User: The target is a DUF4253 domain-containing protein from Pseudomonas.

Target sequence: MESPICLRNFTRMVAGTSFEDACAHGLTLDEQALQEWIGYQNNPISLLEQPLSALLVPVQQSCQALAAFPNGYFTSDLDPAKNFAVARHFSEVHGYELMGVGASYIGFVRAEPPDISHANVVAKDFCALYNTSDEDLQTRISAVAQAISGRTHLWLRYVE

Starting minibinder: MILKNLSLPEILEKAFEVSGAKEVDIIVENPDGIVFPLKAALSDDPDYYDVELLDDSFKVKRQ

A model of the two together, with the target as the first chain:
Amino acid sequence: MESPICLRNFTRMVAGTSFEDACAHGLTLDEQALQEWIGYQNNPISLLEQPLSALLVPVQQSCQALAAFPNGYFTSDLDPAKNFAVARHFSEVHGYELMGVGASYIGFVRAEPPDISHANVVAKDFCALYNTSDEDLQTRISAVAQAISGRTHLWLRYVE
Amino acid sequence: MILKNLSLPEILEKAFEVSGAKEVDIIVENPDGIVFPLKAALSDDPDYYDVELLDDSFKVKRQ
């Protein structure tokens, strides 16, 4: 059970951090990592590799789940404030609610799967988090949108 | 409660034990650092759990 003090400290820390700040951080997502992510998006049952860890306590709000899990380990990772800003943005703008934060990925779930038009809008924000050459950007947006469209889940890599 | 380094049947057994309910919702993390939800229910077949991972439904044999 997280204490109320931990929750207050996290909320105070994140007040001034925006989604644009997370994009400015400039994560790396190379082609191998992108293809792994596409695989997870396309076939979630493959995620049942053992051993597993589980959290059995409920959280009250998607943003509060970030306070319950450890943040990234390295400075090249998004820090907790930037992760919160990403989660808030995806919830408020795209309807993705945080389901949890693992050691490498943030997970979201949406009540309704997006159609391809909305998936393209989501994919643009997704790709904005990562350093991508101008020549590769549209191809990457298209691939990401295809992996998002028609699915209620979304994983987002926040570590290098 | 955080359960670490267990098989899926072990996690489900403990989740039903702790909750005392016929259905559970849990958050799971795999070795690649990906978290995802599982919904599970006690099955009509007492040897199995009914499990849902997002849009996929399947059975998990009890240990």

Reply: All structures and outcomes here are computed predictions, untested by experiment.

User: Does Asp25Asn+Ile34Leu+Lys59Glu weaken the interaction? Of these binder residues, only Ile34 makes steady contact, with target Tyr40, Leu47, Tyr105 and Trp155.

Reply: No, the predicted interaction tightens, making this the running best. Leu34 keeps those partners, Asn25 grazes target Val57, and contacts appear elsewhere with target Ala65 and Phe69. No single mutation can take the credit.

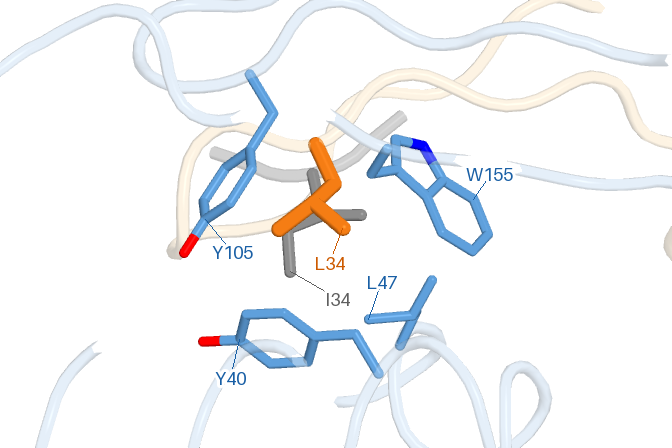
Ile34Leu, old side chain gray and new orange, with target Tyr40, Leu47, Tyr105 and Trp155 in blue. Throughout, dashed lines are the polar contacts of just the one model drawn; the text counts only contacts that most of the models share.

User: Should we expect improvement from Phe36Leu+Asp56Glu? Phe36 rests against target Leu47 and Leu48, and Asp56 against target Ile45.

Reply: Yes, improvement is expected, and both carry forward. Leu36 meets target Leu47 and Trp155, while Glu56 still touches Ile45. The smaller leucine may fit this hydrophobic patch more easily.

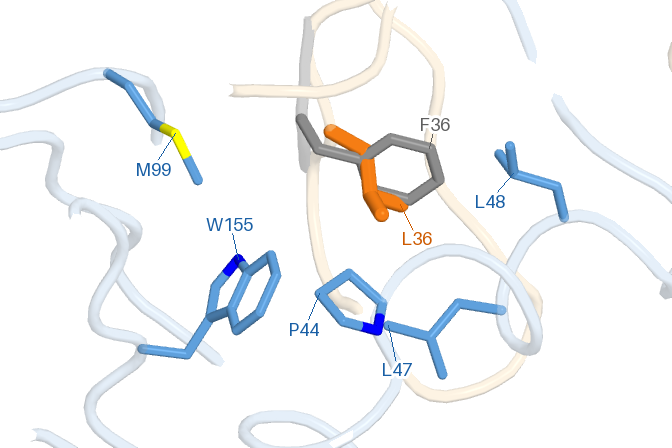
Phe36Leu beside target Leu47, Leu48 and Trp155.

User: Would Ile11Leu+Asn25Gly be preferred over the running best? Ile11, in the binder's helix, touches target Leu52 and Ala54, and Asn25 pairs backbones with target Val57.

Reply: No, the running best is predicted to bind far better. Both positions keep their contacts, but others with target Pro44 and Ile45 disappear. Glycine may loosen its strand, though the contacts leave the cause unclear.

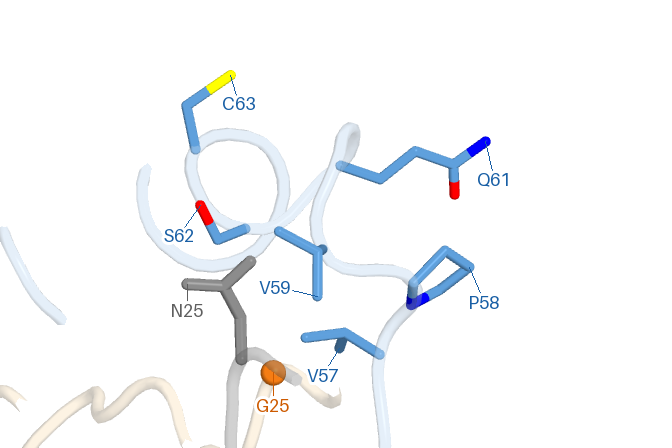
Asn25Gly near target Val57, Pro58 and Val59.

User: Does Leu34Phe retain, exceed or fall short of the running best's binding? Leu34, on the binder's third strand, now touches target Tyr40, Tyr105 and Trp155.

Reply: Its modelled binding falls short. Phenylalanine keeps those partners and adds target Leu47, so extra contact is not enough. Its rigid ring may sit awkwardly among the aromatics.

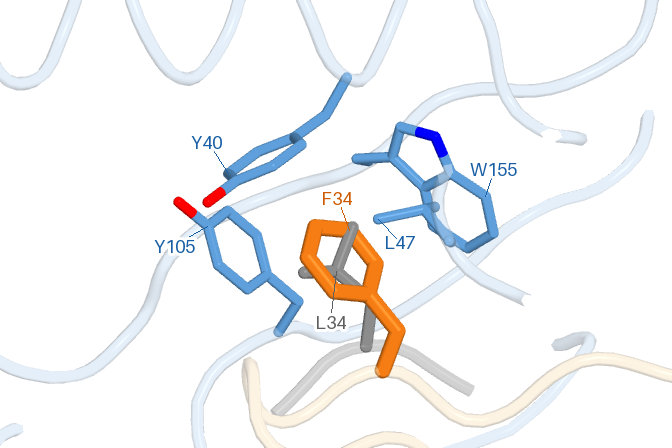
Leu34Phe among target Tyr40, Leu47, Tyr105 and Trp155.

User: Does binding rise after Val28Arg+Glu56Lys? Val28 lies against target Leu52 and Ala54, and Glu56 against target Ile45.

Reply: No, predicted binding falls sharply, and no reliable bound arrangement emerges. Forcing charged arginine onto a hydrophobic strand is a plausible cause, though the charge reversal at binder position 56 may contribute.

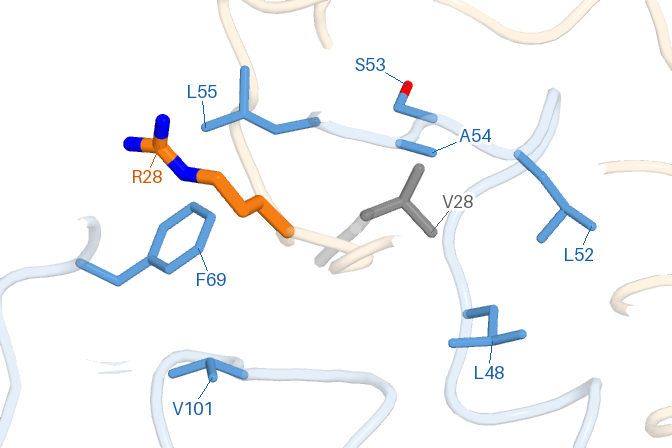
Val28Arg beside target Leu52, Ser53 and Ala54.

User: Would Leu3Met+Leu36Tyr+Leu53His outcompete the running best? Leu3 pairs backbones with target Ala54, Leu36 touches target Leu47 and Trp155, and Leu53 covers target Pro44, Ile45 and Leu48.

Reply: No, it is predicted to lose heavily. Met3 keeps the pairing and Tyr36 hydrogen-bonds to target Pro44's backbone, but His53 leaves its patch and only brushes target Trp155. Replacing that hydrophobic cover with polar histidine probably hurts.

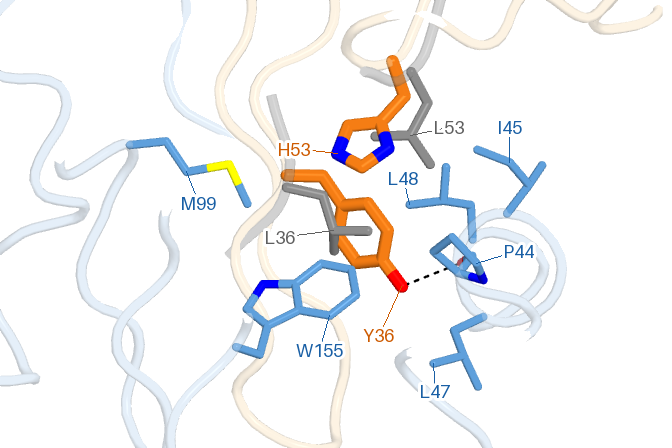
Leu36Tyr+Leu53His with target Pro44, Ile45, Leu48 and Trp155.

User: Does Glu29Asp+Asn30Tyr+Leu34Phe weaken the interaction? Glu29 hydrogen-bonds to the backbones of target Ser53 and Ala103, Asn30 touches target Leu47, and Leu34 sits in the aromatic cluster.

Reply: Yes, the predicted interaction weakens greatly, leaving the binder's placement uncertain. Leu34Phe is already unfavorable alone, and shorter aspartate or bulky tyrosine may compound it.

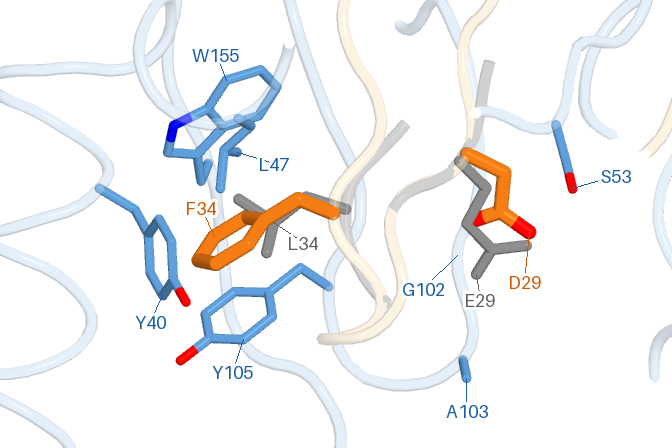
Glu29Asp+Leu34Phe with target Tyr40, Ser53, Ala103 and Tyr105.

User: If we introduce Leu34Ala, trimming the side chain that meets target Tyr40, Tyr105 and Trp155, should the binder improve?

Reply: No, expect a decline. Alanine still touches both tyrosines but loses Trp155, suggesting it is too small to fill the site.

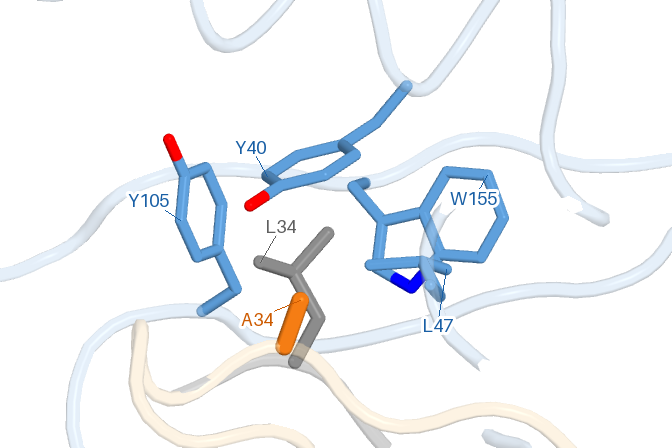
Leu34Ala among target Tyr40, Tyr105 and Trp155.

User: Would the reversion Leu36Phe be preferred for engaging the target? Leu36 currently contacts target Leu47 and Trp155.

Reply: No, the running best has better computed binding. Phenylalanine adds target Leu48, but binder Asn30 loses target Leu47, perhaps through crowding. This round isolates position 36 and supports leucine's part in the second round's gain.

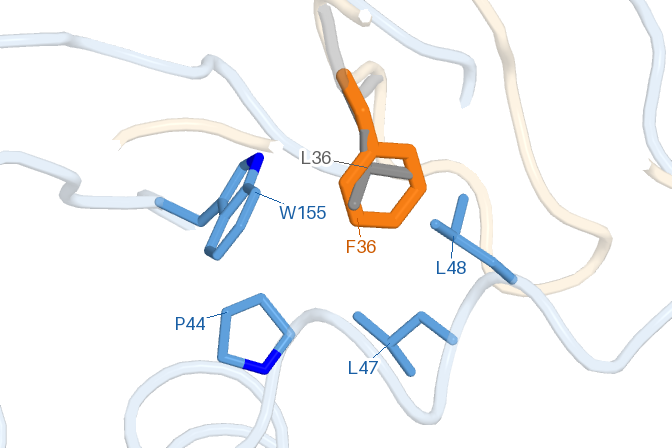
Leu36Phe beside target Leu47, Leu48 and Trp155.

User: Does Glu29Val+Gly33Thr+Leu34Val match, exceed or fall short of the running best? Glu29 bonds to target Ser53 and Ala103, Gly33 pairs backbones with target Ser104 and Tyr105, and Leu34 meets the aromatics.

Reply: It falls far short in the predictions. Val29 keeps Ser53 but loses the Ala103 bond, and Val34 retains the aromatics. Thr33 bonds to Ala103 in place of glycine's partners, while binder Val35 loses its bond to target Trp155. A side chain at position 33 may distort the backbone pairing.

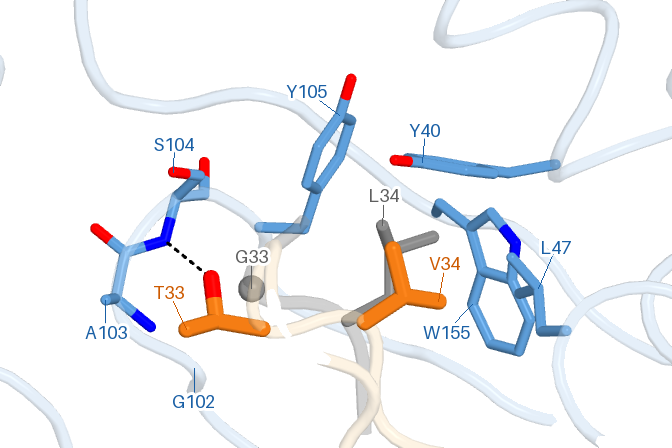
Gly33Thr+Leu34Val with target Ala103, Ser104, Tyr105 and Trp155.

User: Does binding rise after Leu6Phe+Asp32Lys+Leu34Gly? Leu6 pairs backbones with target Leu52, loop residue Asp32 hydrogen-bonds to target Tyr40, and Leu34 occupies the aromatic cluster.

Reply: No, computed binding drops steeply, with no dependable placement. Glycine probably leaves the cluster emptier than alanine does, and lysine cannot accept a hydrogen bond as aspartate can, but their effects are not separated.

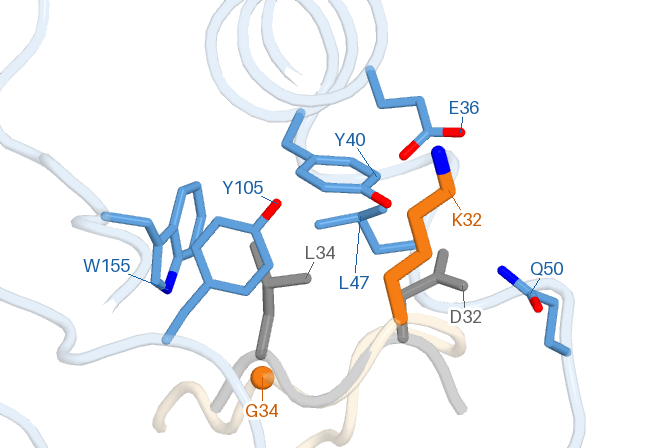
Asp32Lys+Leu34Gly overlaid on the earlier design's pose, with target Tyr40, Tyr105 and Trp155.

User: Would Ala15Glu+Leu36Ser outcompete the running best? Helix residue Ala15 touches target Leu56, and Leu36 touches target Leu47 and Trp155.

Reply: No, it is expected to lose badly, and its contacts are too uncertain to describe. Both mutations put polar groups against hydrophobic surfaces, which likely costs hydration without repaying it.

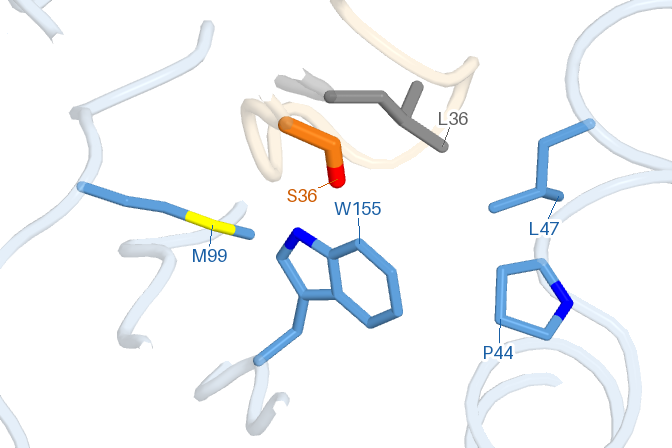
Leu36Ser overlaid on the earlier design's pose, with target Leu47 and Trp155.

User: Does Leu54Phe weaken the interaction? Leu54, in a binder loop, contacts target Pro44 and His153.

Reply: No, the modelled interaction tightens, and this becomes the running best. Phe54 keeps both partners and reaches target Met99 and Trp155, although binder Leu53 loses target Leu48. The ring appears to fill space that leucine leaves open.

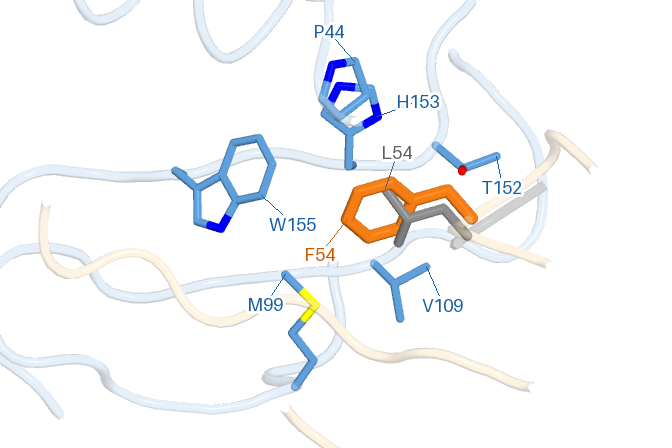
Leu54Phe among target Pro44, Met99, His153 and Trp155.

User: Should we expect Asn30Val to improve the binder? Asn30, on its second strand, leans on target Leu47.

Reply: No, expect no meaningful change, so Asn30 stays. Valine touches target Leu47 and Leu52, and binder Asp32 gains a hydrogen bond to target Gln50. The position seems to tolerate either compact side chain.

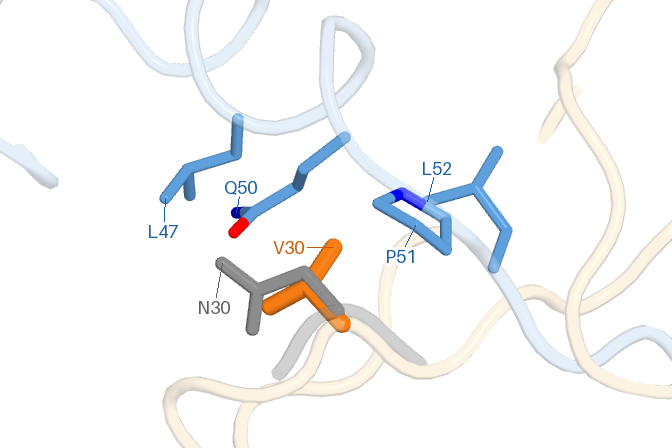
Asn30Val beside target Leu47, Gln50 and Leu52.

User: Would Ile2Leu+Ile26Asn+Glu29Val be preferred over the running best? Ile2 skims target Ala54 and Leu55, Ile26 rests on target Leu56, and Glu29 bonds to target Ser53 and Ala103.

Reply: No, the predictions strongly favor the running best and cannot place this variant reliably. Asparagine likely spoils a hydrophobic contact, while valine cannot make glutamate's side-chain hydrogen bond.

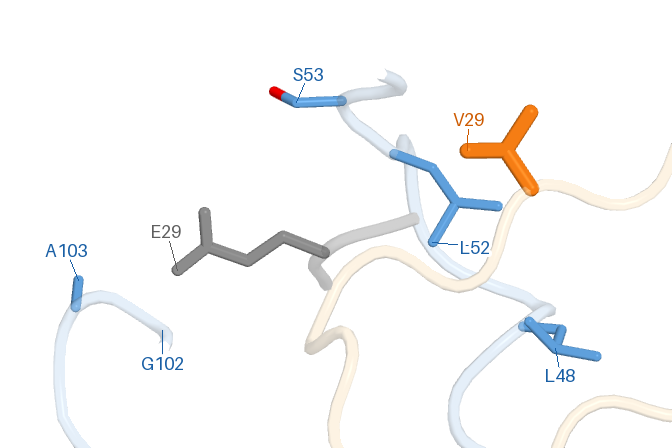
Glu29Val overlaid on the earlier design's pose, with target Ser53, Gly102 and Ala103.

User: Does Glu29Ala+Leu34Ile+Val35Ala retain, exceed or fall short of the running best's binding? Glu29 bonds to target Ser53 and Ala103, Leu34 meets the aromatics, and Val35 touches target Gly100 while its backbone bonds to target Trp155.

Reply: Predicted binding falls far short, without a trustworthy complex. The alanines may remove useful bonding and packing, though no mutation is isolated.

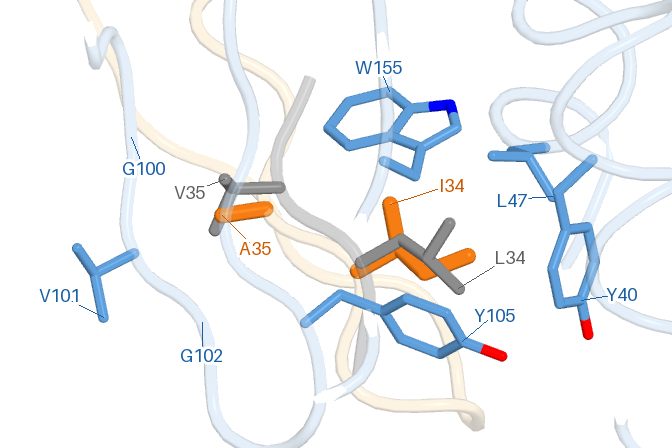
Leu34Ile+Val35Ala with target Tyr40, Gly100, Tyr105 and Trp155.

User: Which design is best overall?

Reply: The one carrying Asp25Asn+Ile34Leu+Phe36Leu+Leu54Phe+Asp56Glu+Lys59Glu. It is predicted to bind far better than the start, with a confidently modelled interface.

Final sequence: MILKNLSLPEILEKAFEVSGAKEVNIIVENPDGLVLPLKAALSDDPDYYDVELFDESFEVKRQ

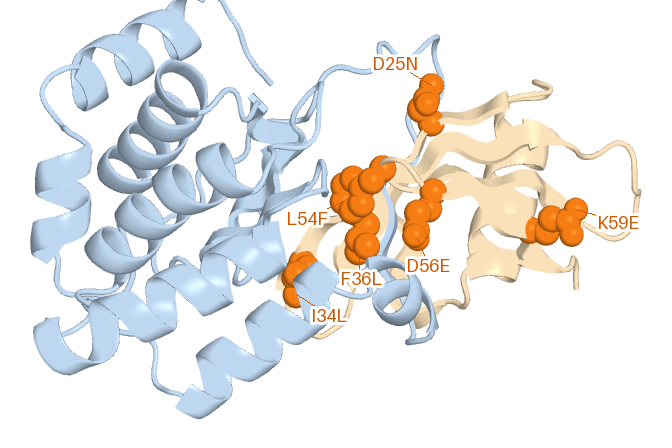
The final complex, target pale blue and binder pale orange, with side chains that differ from the start as orange spheres.

User: What does this target want from a binder?

Reply: The predictions favor backbone pairing surrounded by well-fitted hydrophobic side chains. The binder's first two strands hydrogen-bond along target Leu52 to Leu56, and binder Gly33 pairs with target Ser104 and Tyr105.

Single mutations give the clearest preferences. At binder position 34, facing target Tyr40, Tyr105 and Trp155, leucine beats both phenylalanine and alanine. Leucine also beats phenylalanine at 36, whereas 54 favors phenylalanine, which reaches target Met99 and Trp155. Position 30 accepts asparagine or valine.

Combined mutations suggest, less firmly, keeping binder Glu29 and Asp32 for their hydrogen bonds, and nonpolar side chains at 15, 26, 28, 35 and 53. They argue against polar or charged groups on the hydrophobic patches, glycine at binder position 25 or 34, and a branched residue in place of Gly33.